The starting design is a nanobody modelled against a DUF2267 domain-containing protein from Kitasatospora, with all three of its CDR loops resting on a patch of helices and loops. The structures are computed, and every gain or loss in binding is a prediction, not a measurement.

Target: MGVNTVDYPAFLASVRTAGGYEDNQGADQAVRTVLGVLGERLGAGSAENLAAQLPEPAAEYAVPEDDQQAAGWGIEEFLTRLADLGDTTVDEAAIDASAVLGTVAESIDGGELNAVLSRLPTGYADYFGHPELA

Starting nanobody: QVQLVESGGGLVQAGGSLRLSCAASGRTRGVLNMGWFRQAPGKERDIVAAITLVFGRTYYADSVKGRFTISRDNAKNTVYLQMNSLKPEDTAVYYCNAGLLIFNSGSPLSSWGQGTQVTVSS

Predicted starting complex, target first:
Amino acid sequence: MGVNTVDYPAFLASVRTAGGYEDNQGADQAVRTVLGVLGERLGAGSAENLAAQLPEPAAEYAVPEDDQQAAGWGIEEFLTRLADLGDTTVDEAAIDASAVLGTVAESIDGGELNAVLSRLPTGYADYFGHPELA
Amino acid sequence: QVQLVESGGGLVQAGGSLRLSCAASGRTRGVLNMGWFRQAPGKERDIVAAITLVFGRTYYADSVKGRFTISRDNAKNTVYLQMNSLKPEDTAVYYCNAGLLIFNSGSPLSSWGQGTQVTVSS
């Protein structure tokens, strides 16, 4: 259900609700920031596999601009990078991460979710709303 | 800051049923999940069940699967735990939790209720 059938307005509405954003612009900015940093964390190949199951423009946000190798960030560093990029606090970045990644987890098939999480260290699965998969 | 009020606990015979309620009020930004934990005397507080508030996906501890059902009423900001086929080992104080993450209740916006006692006699 959640793969290739979710359009971006529906994706964004779910993010907006989860994160408590006042408007679509704020929610869209959170999607762009979180997926951009996640794409850098995953590296180009893994990011492209994930993006194939996301609606545009979320798919485009998720793919790094160059052929970048995966980074090695744990969840704490990931959240710090989100906060820095978004010029926000780490607590606000955690809300953004949970809202966006939780929506991603509902939008892609379970096989792709497992593949993404297999490349990430402990702590990320909680933010996807699937702590059982860590 | 979110405030949580539990109700519905009590004494019940083994095999019986109880329904717990947890009503949330106040500021809810950063509250993406609600759930129930329980703590028996001398034991750690363990997760029982949780539900995601946007998508309604549920989690259950293995010990309660098939017997307990968590549900939500978003219009009332309330979650429920229907507990069927109760056993003496279910005896505990049950705590409502609301926060950012299902398992890591130490998130910055995590809040706990006061707890409600459930006692299952044999």

Numbering is sequential along each chain, without antibody conventions. In CDR1, Arg29 forms a salt bridge with the target's Glu92, and Leu32 lies against its Ala18 and Ser98. In CDR2, Phe55 meets the target's Ser14, Thr103 and Glu106, while Arg57 pairs with that same glutamate. CDR3 stretches from the target's Ala94 and Ile95 to its Asp126, Tyr127 and Pro131.

The first round makes the CDR3 change L109F, which ranks higher. The leucine touches only the target's Ile95, whereas the phenylalanine also reaches Asp91, so the larger ring may help by covering more surface. This becomes the working design.

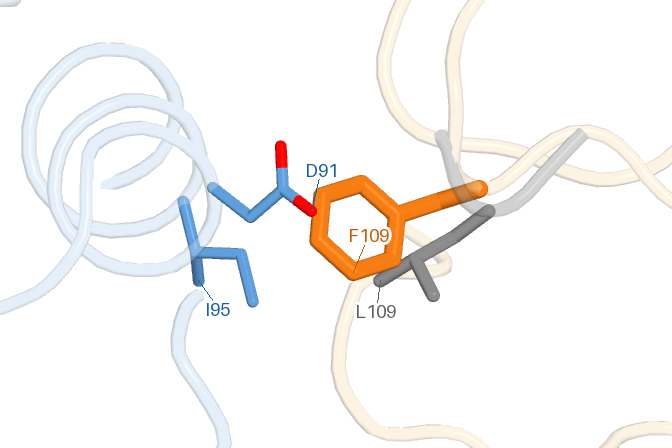
L109F beside target Asp91 and Ile95, with the old side chain gray, the new one orange and the target's residues blue. Only one of the repeated predictions is pictured each time, with dashes for its possible hydrogen bonds; the text counts only contacts that most of the models share.

Round two combines V54A, F55L, Y59S and F103Y, and is predicted to bind far worse. In the working design, Val54 and Phe55 share the surface around the target's Ser14, Tyr59 touches its Glu132, and Phe103 its Pro131. Shrinking the CDR2 side chains may remove too much contact, but the variant cannot be placed reliably and no single change can be blamed.

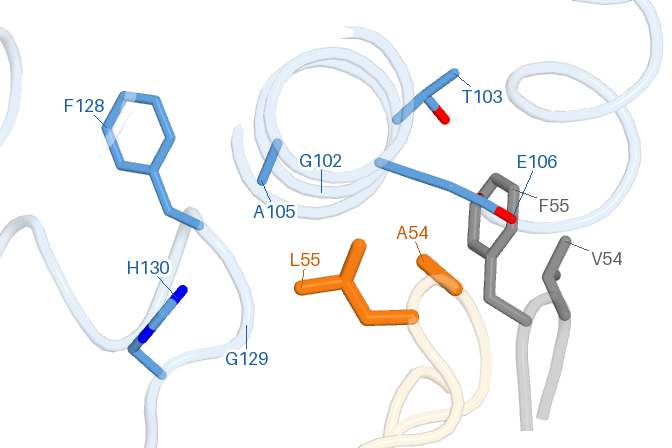
F55L and V54A near target Gly102, Thr103 and Glu106.

Next come R57K, L100P, L101F and F109A, together expected to hurt badly. No dependable complex emerges. Lysine keeps the charge of Arg57 but lacks the branched tip suited to bonding with the target's Glu106, Gly129 backbone and His130. The other changes disturb hydrophobic contacts in CDR3, where proline also constrains the backbone, so several causes are possible.

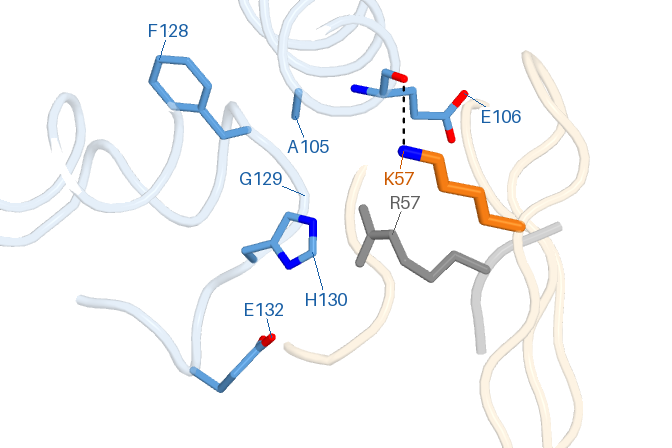
R57K near target Glu106, Gly129 and His130.

With R29S, F55N, R57S and F109I, the design ranks much lower, and its position on the target is uncertain. The set removes the arginines that pair with the target's Glu92 and Glu106, along with the rings at binder positions 55 and 109. Their individual costs cannot be separated.

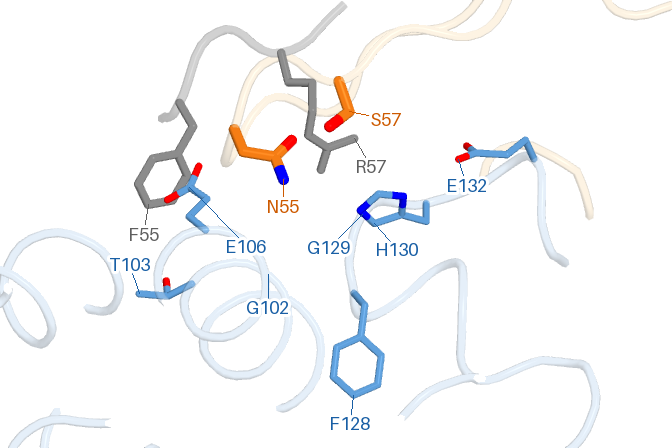
F55N and R57S near target Thr103, Glu106 and His130.

Round five pairs R29N with P108N and is predicted to bind far worse, again without a trustworthy placement. Pro108 only grazes the target's Asp91, while Arg29 bonds to its Gly19 backbone and Glu92. The short, neutral asparagine at 29 is the likelier cause, although proline may also help shape CDR3.

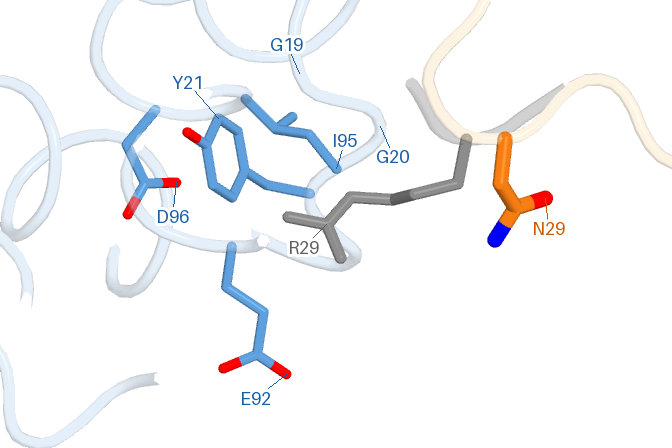
R29N near target Gly19, Glu92 and Ile95.

R57W and Y59H together rank far lower. The tryptophan lies along the target's Ala105, Glu106, Gly129 and His130 and hydrogen-bonds to the glutamate, but arginine's salt bridge and its bonds to Gly129 and His130 are gone. His59 loses tyrosine's contact with target Glu132, and Val54 leaves target Thr17. Broader coverage seems a poor substitute for charge pairing, though either change could contribute.

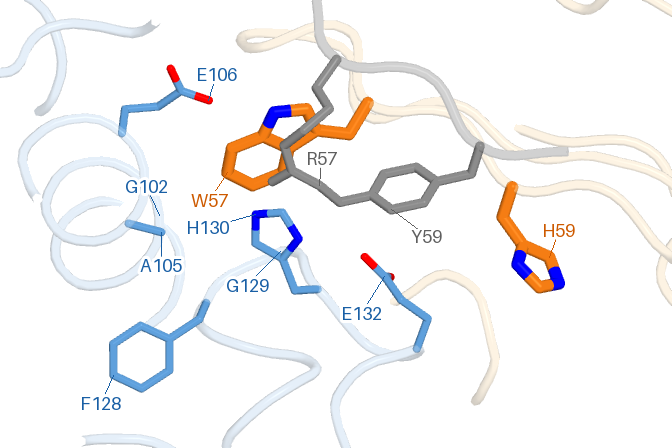
R57W and Y59H near target Glu106, His130 and Glu132.

Round seven tries L100M, which is expected to hurt greatly. Methionine touches the same target residues as leucine, Ala94, Ile95 and Ser98, and the binder's Arg29 even gains a salt bridge to target Asp96. The contacts do not explain the loss; perhaps branched leucine fits more snugly than a flexible chain.

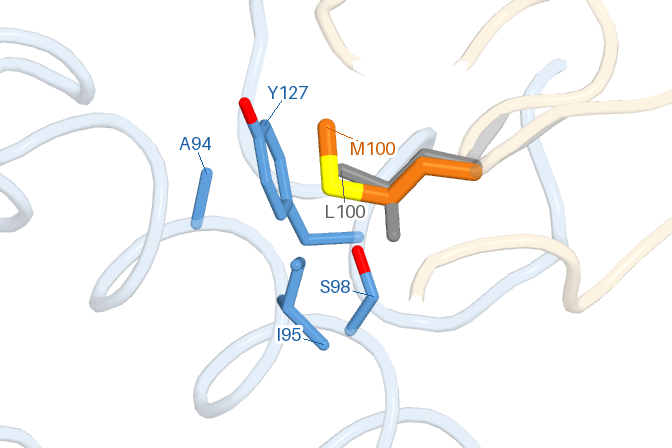
L100M beside target Ala94, Ile95 and Ser98.

The CDR1 change L32N is predicted to bind better. Leucine's nonpolar contact with the target's Ala18 and Ser98 gives way to a hydrogen bond with Ser98, and the backbone of the binder's Phe103 gains a bond to target Asp126. An amide of similar size plausibly suits this partly polar spot. Asn32 joins the working design.

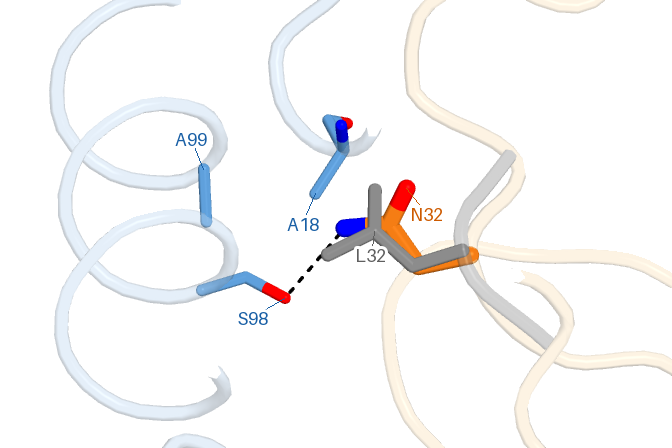
L32N beside target Ala18, Ser98 and Ala99.

In round nine, N32D with L101Y ranks far lower and yields no credible complex. Aspartate gives up the amide of the residue that bonds to target Ser98 and brings negative charge to an acidic protein. Tyrosine puts a bulky ring where Leu101 meets the target's Asp126 and Tyr127. Either could be responsible.

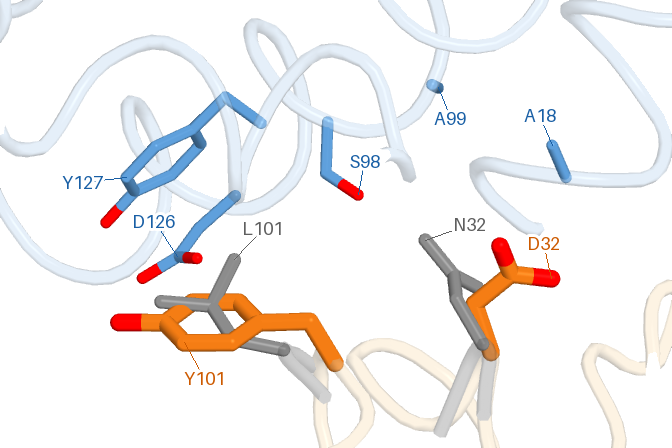
L101Y and N32D near target Ser98, Asp126 and Tyr127.

S105T, in CDR3, ranks about the same. Neither serine nor threonine holds a steady contact with the target. Elsewhere, Arg57 gains a salt bridge to target Glu132 and the Asn104 backbone bonds to target Asp126, without evident benefit. The working design keeps serine.

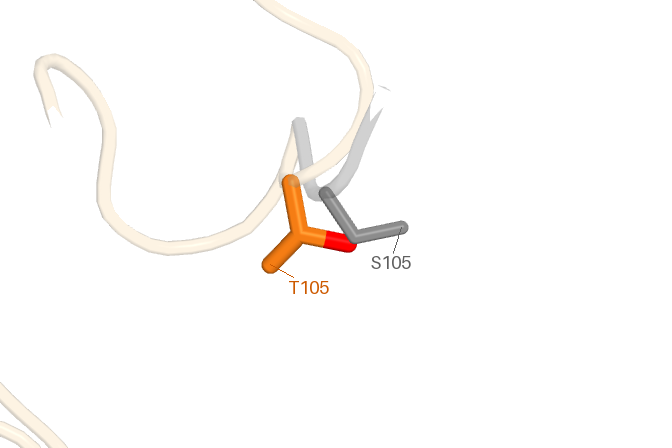
S105T, with no target residue close enough to be drawn.

Round eleven brings F55Y and F103N, which are expected to hurt. Tyr55 hydrogen-bonds to the target's Ser14 and stays against Glu106, but loses Thr103. Asn103 gives up both phenylalanine's contact with target Pro131 and its backbone bond to Asp126, and neighbouring Ile102 loses its own bond to that aspartate. A loosened CDR3 is a plausible cause, though the two changes are not tested apart.

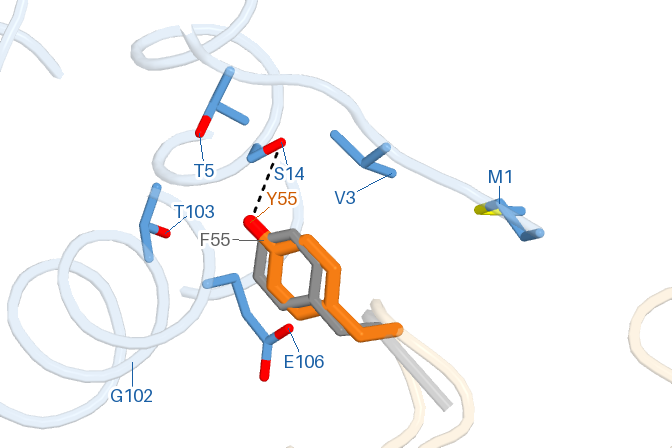
F55Y near target Ser14, Thr103 and Glu106.

L100E is predicted to bind much worse. Leucine's fit against the target's Ala94, Ile95 and Ser98 is replaced by only a backbone hydrogen bond to Ser98, and the binder's Arg29 loses its salt bridge with target Glu92. A carboxylate is probably ill suited to this largely nonpolar patch.

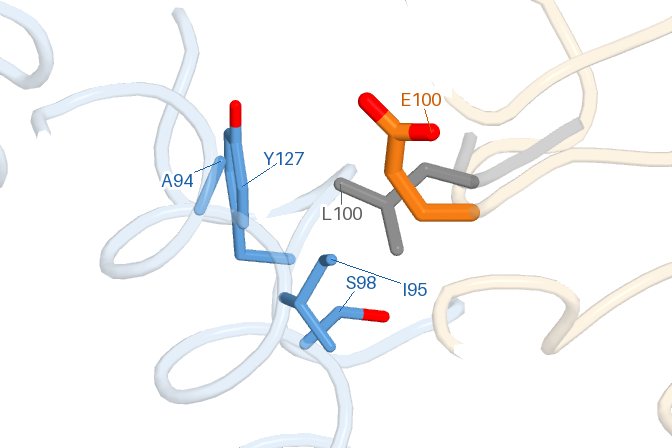
L100E beside target Ala94, Ile95 and Ser98.

L100S, in round thirteen, also ranks far lower. Serine likewise keeps only a backbone bond to target Ser98. The binder's Asn32 and Pro108 pick up contacts with target Ala18 and Ala94, while Arg57 loses its bond to His130. Since methionine, glutamate and serine all fare poorly, the site appears to need leucine's shape as well as its hydrophobicity.

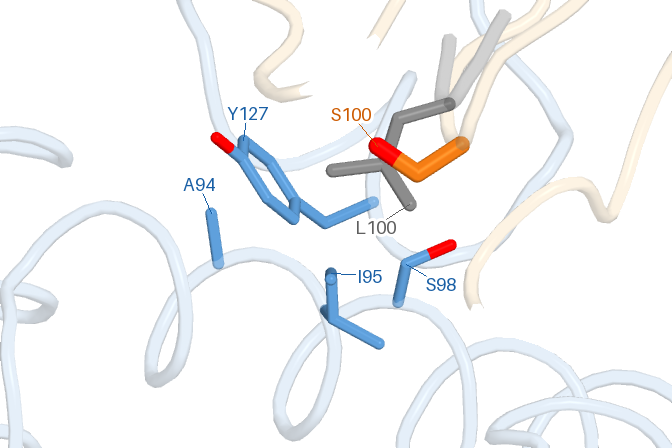
L100S beside target Ala94, Ile95 and Ser98.

The pair L101G and F103L is expected to hurt severely. Glycine leaves the target's Tyr127 and merely brushes Asp126, whereas Leu103 preserves phenylalanine's backbone bond to Asp126 and its contact with Pro131. Small gains, Asn32 touching target Ala18 and the Leu100 backbone bonding to Ser98, do not compensate. The missing side chain at 101, and the looser loop it may leave, is the likelier cause.

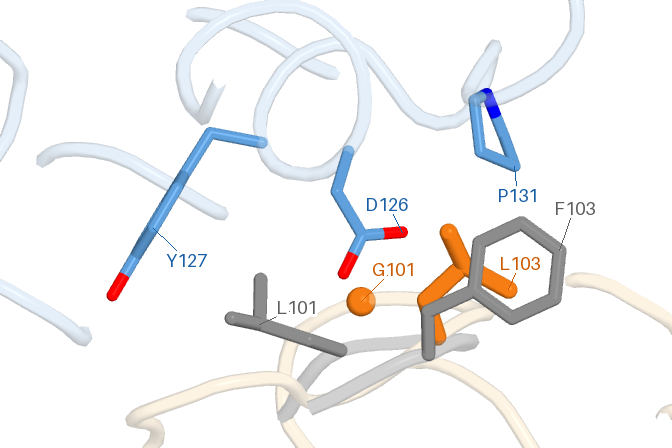
F103L and L101G near target Asp126, Tyr127 and Pro131.

Round fifteen, N32Y with L101R, is predicted to bind far worse, and no reliable arrangement is found. Both put larger side chains into the interface, one by the target's Ser98 and the other by its Asp126 and Tyr127. Crowding is possible, and any attraction between arginine and that aspartate does not rescue the pair.

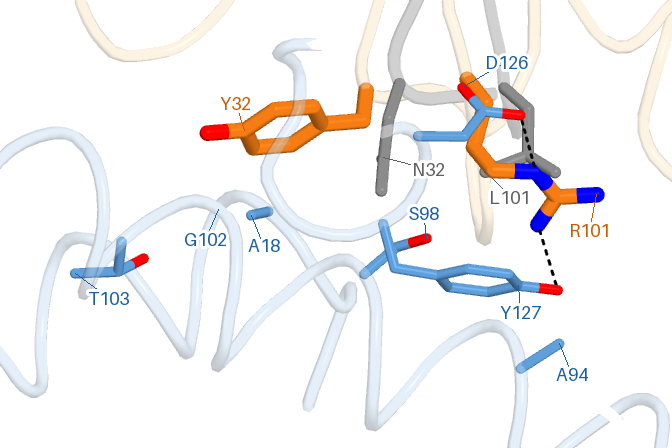
N32Y and L101R near target Ser98, Asp126 and Tyr127.

S105T returns alongside S110D, and the design ranks higher. Neither CDR3 position steadily touches the target before or after. The Asn104 backbone bonds to target Asp126, but it also does so with S105T alone, which brings no gain. That points to Asp110, by itself or with Thr105, for reasons the contacts do not reveal. Both changes enter the working design.

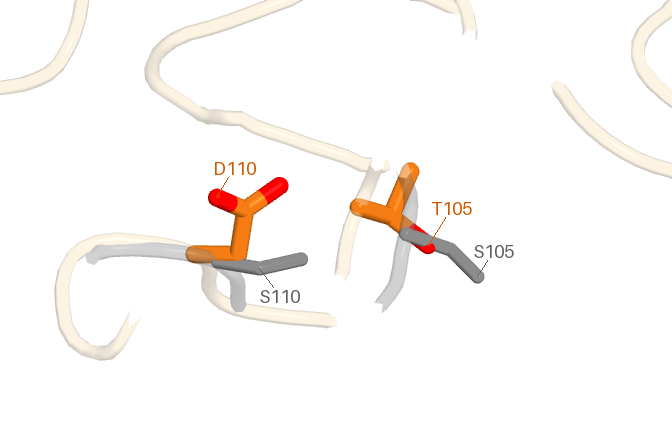
S105T and S110D, with no target residue close enough to be drawn.

Round seventeen combines Y59L, F103L, P108K and F109V, and is expected to help. Leu59 trades tyrosine's contact with the target's Glu132 for nonpolar Pro131 and Leu133, and framework Ile47 also reaches Leu133. Leu103 retains the contacts with target Asp126 and Pro131. Lys108 adds a salt bridge to target Asp91, which proline only touched, while Val109 withdraws from Asp91 and Ile95. Elsewhere, Asn32 shifts its hydrogen bond from target Ser98 to the Ala18 backbone, and Arg29 loses its bridge to Glu92. The new hydrophobic contacts and charge pair may outweigh these losses, but no change can be credited alone. All four are kept.

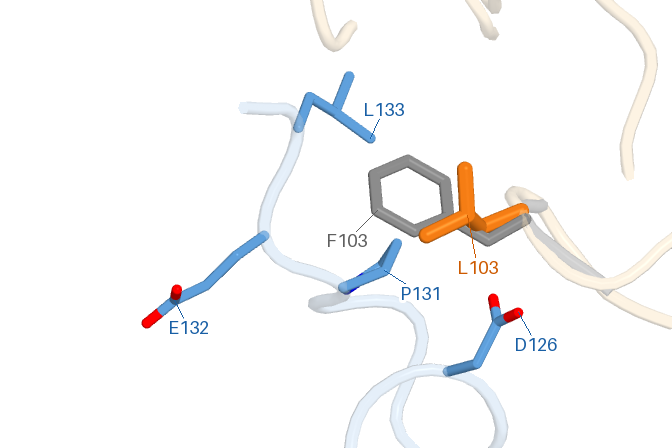
F103L near target Asp126, Pro131 and Leu133.

This is the best design overall, with a confidently modelled interface, and it is predicted to bind far better than the start. It differs from the starting nanobody by L32N, Y59L, F103L, S105T, P108K, L109V and S110D.

Final nanobody: QVQLVESGGGLVQAGGSLRLSCAASGRTRGVNNMGWFRQAPGKERDIVAAITLVFGRTLYADSVKGRFTISRDNAKNTVYLQMNSLKPEDTAVYYCNAGLLILNTGSKVDSWGQGTQVTVSS

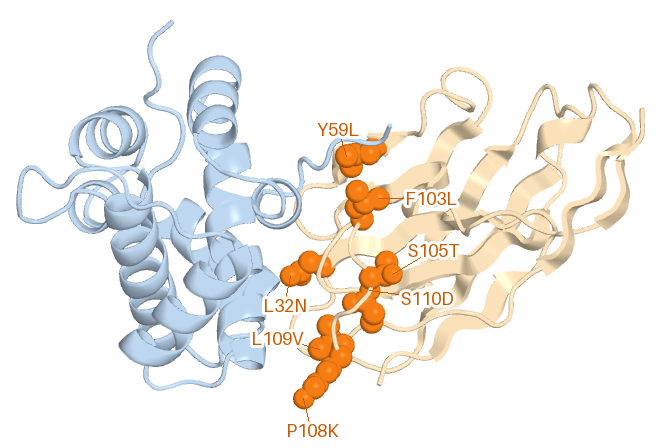
The final complex, with the target pale blue, the binder pale orange and the side chains that differ from the start as orange spheres.

The predictions favor a binder that sets well-fitted hydrophobic side chains on this target's nonpolar patches and positive charges beside its acids. The clearest preferences, each shown by single changes, are leucine at binder position 100, against the target's Ala94, Ile95 and Ser98, and asparagine over leucine at 32, near its Ala18 and Ser98.

Evidence from combined changes favors keeping Leu101 against target Tyr127, Phe55 against Thr103, Arg57 paired with Glu106 and Arg29 by the Gly19 backbone. It also supports leucine or phenylalanine at 103 against target Pro131, with the CDR3 backbone bonding to Asp126. Leu59 by target Leu133, Lys108 by Asp91 and the noncontacting Asp110 belong to improved combinations, and position 109 accepts either phenylalanine or, in that company, valine.

The predictions argue against methionine or polar residues at 100 and, less directly, against replacing Arg29 or Arg57, changing the size of Leu101, or putting charge or bulk at 32.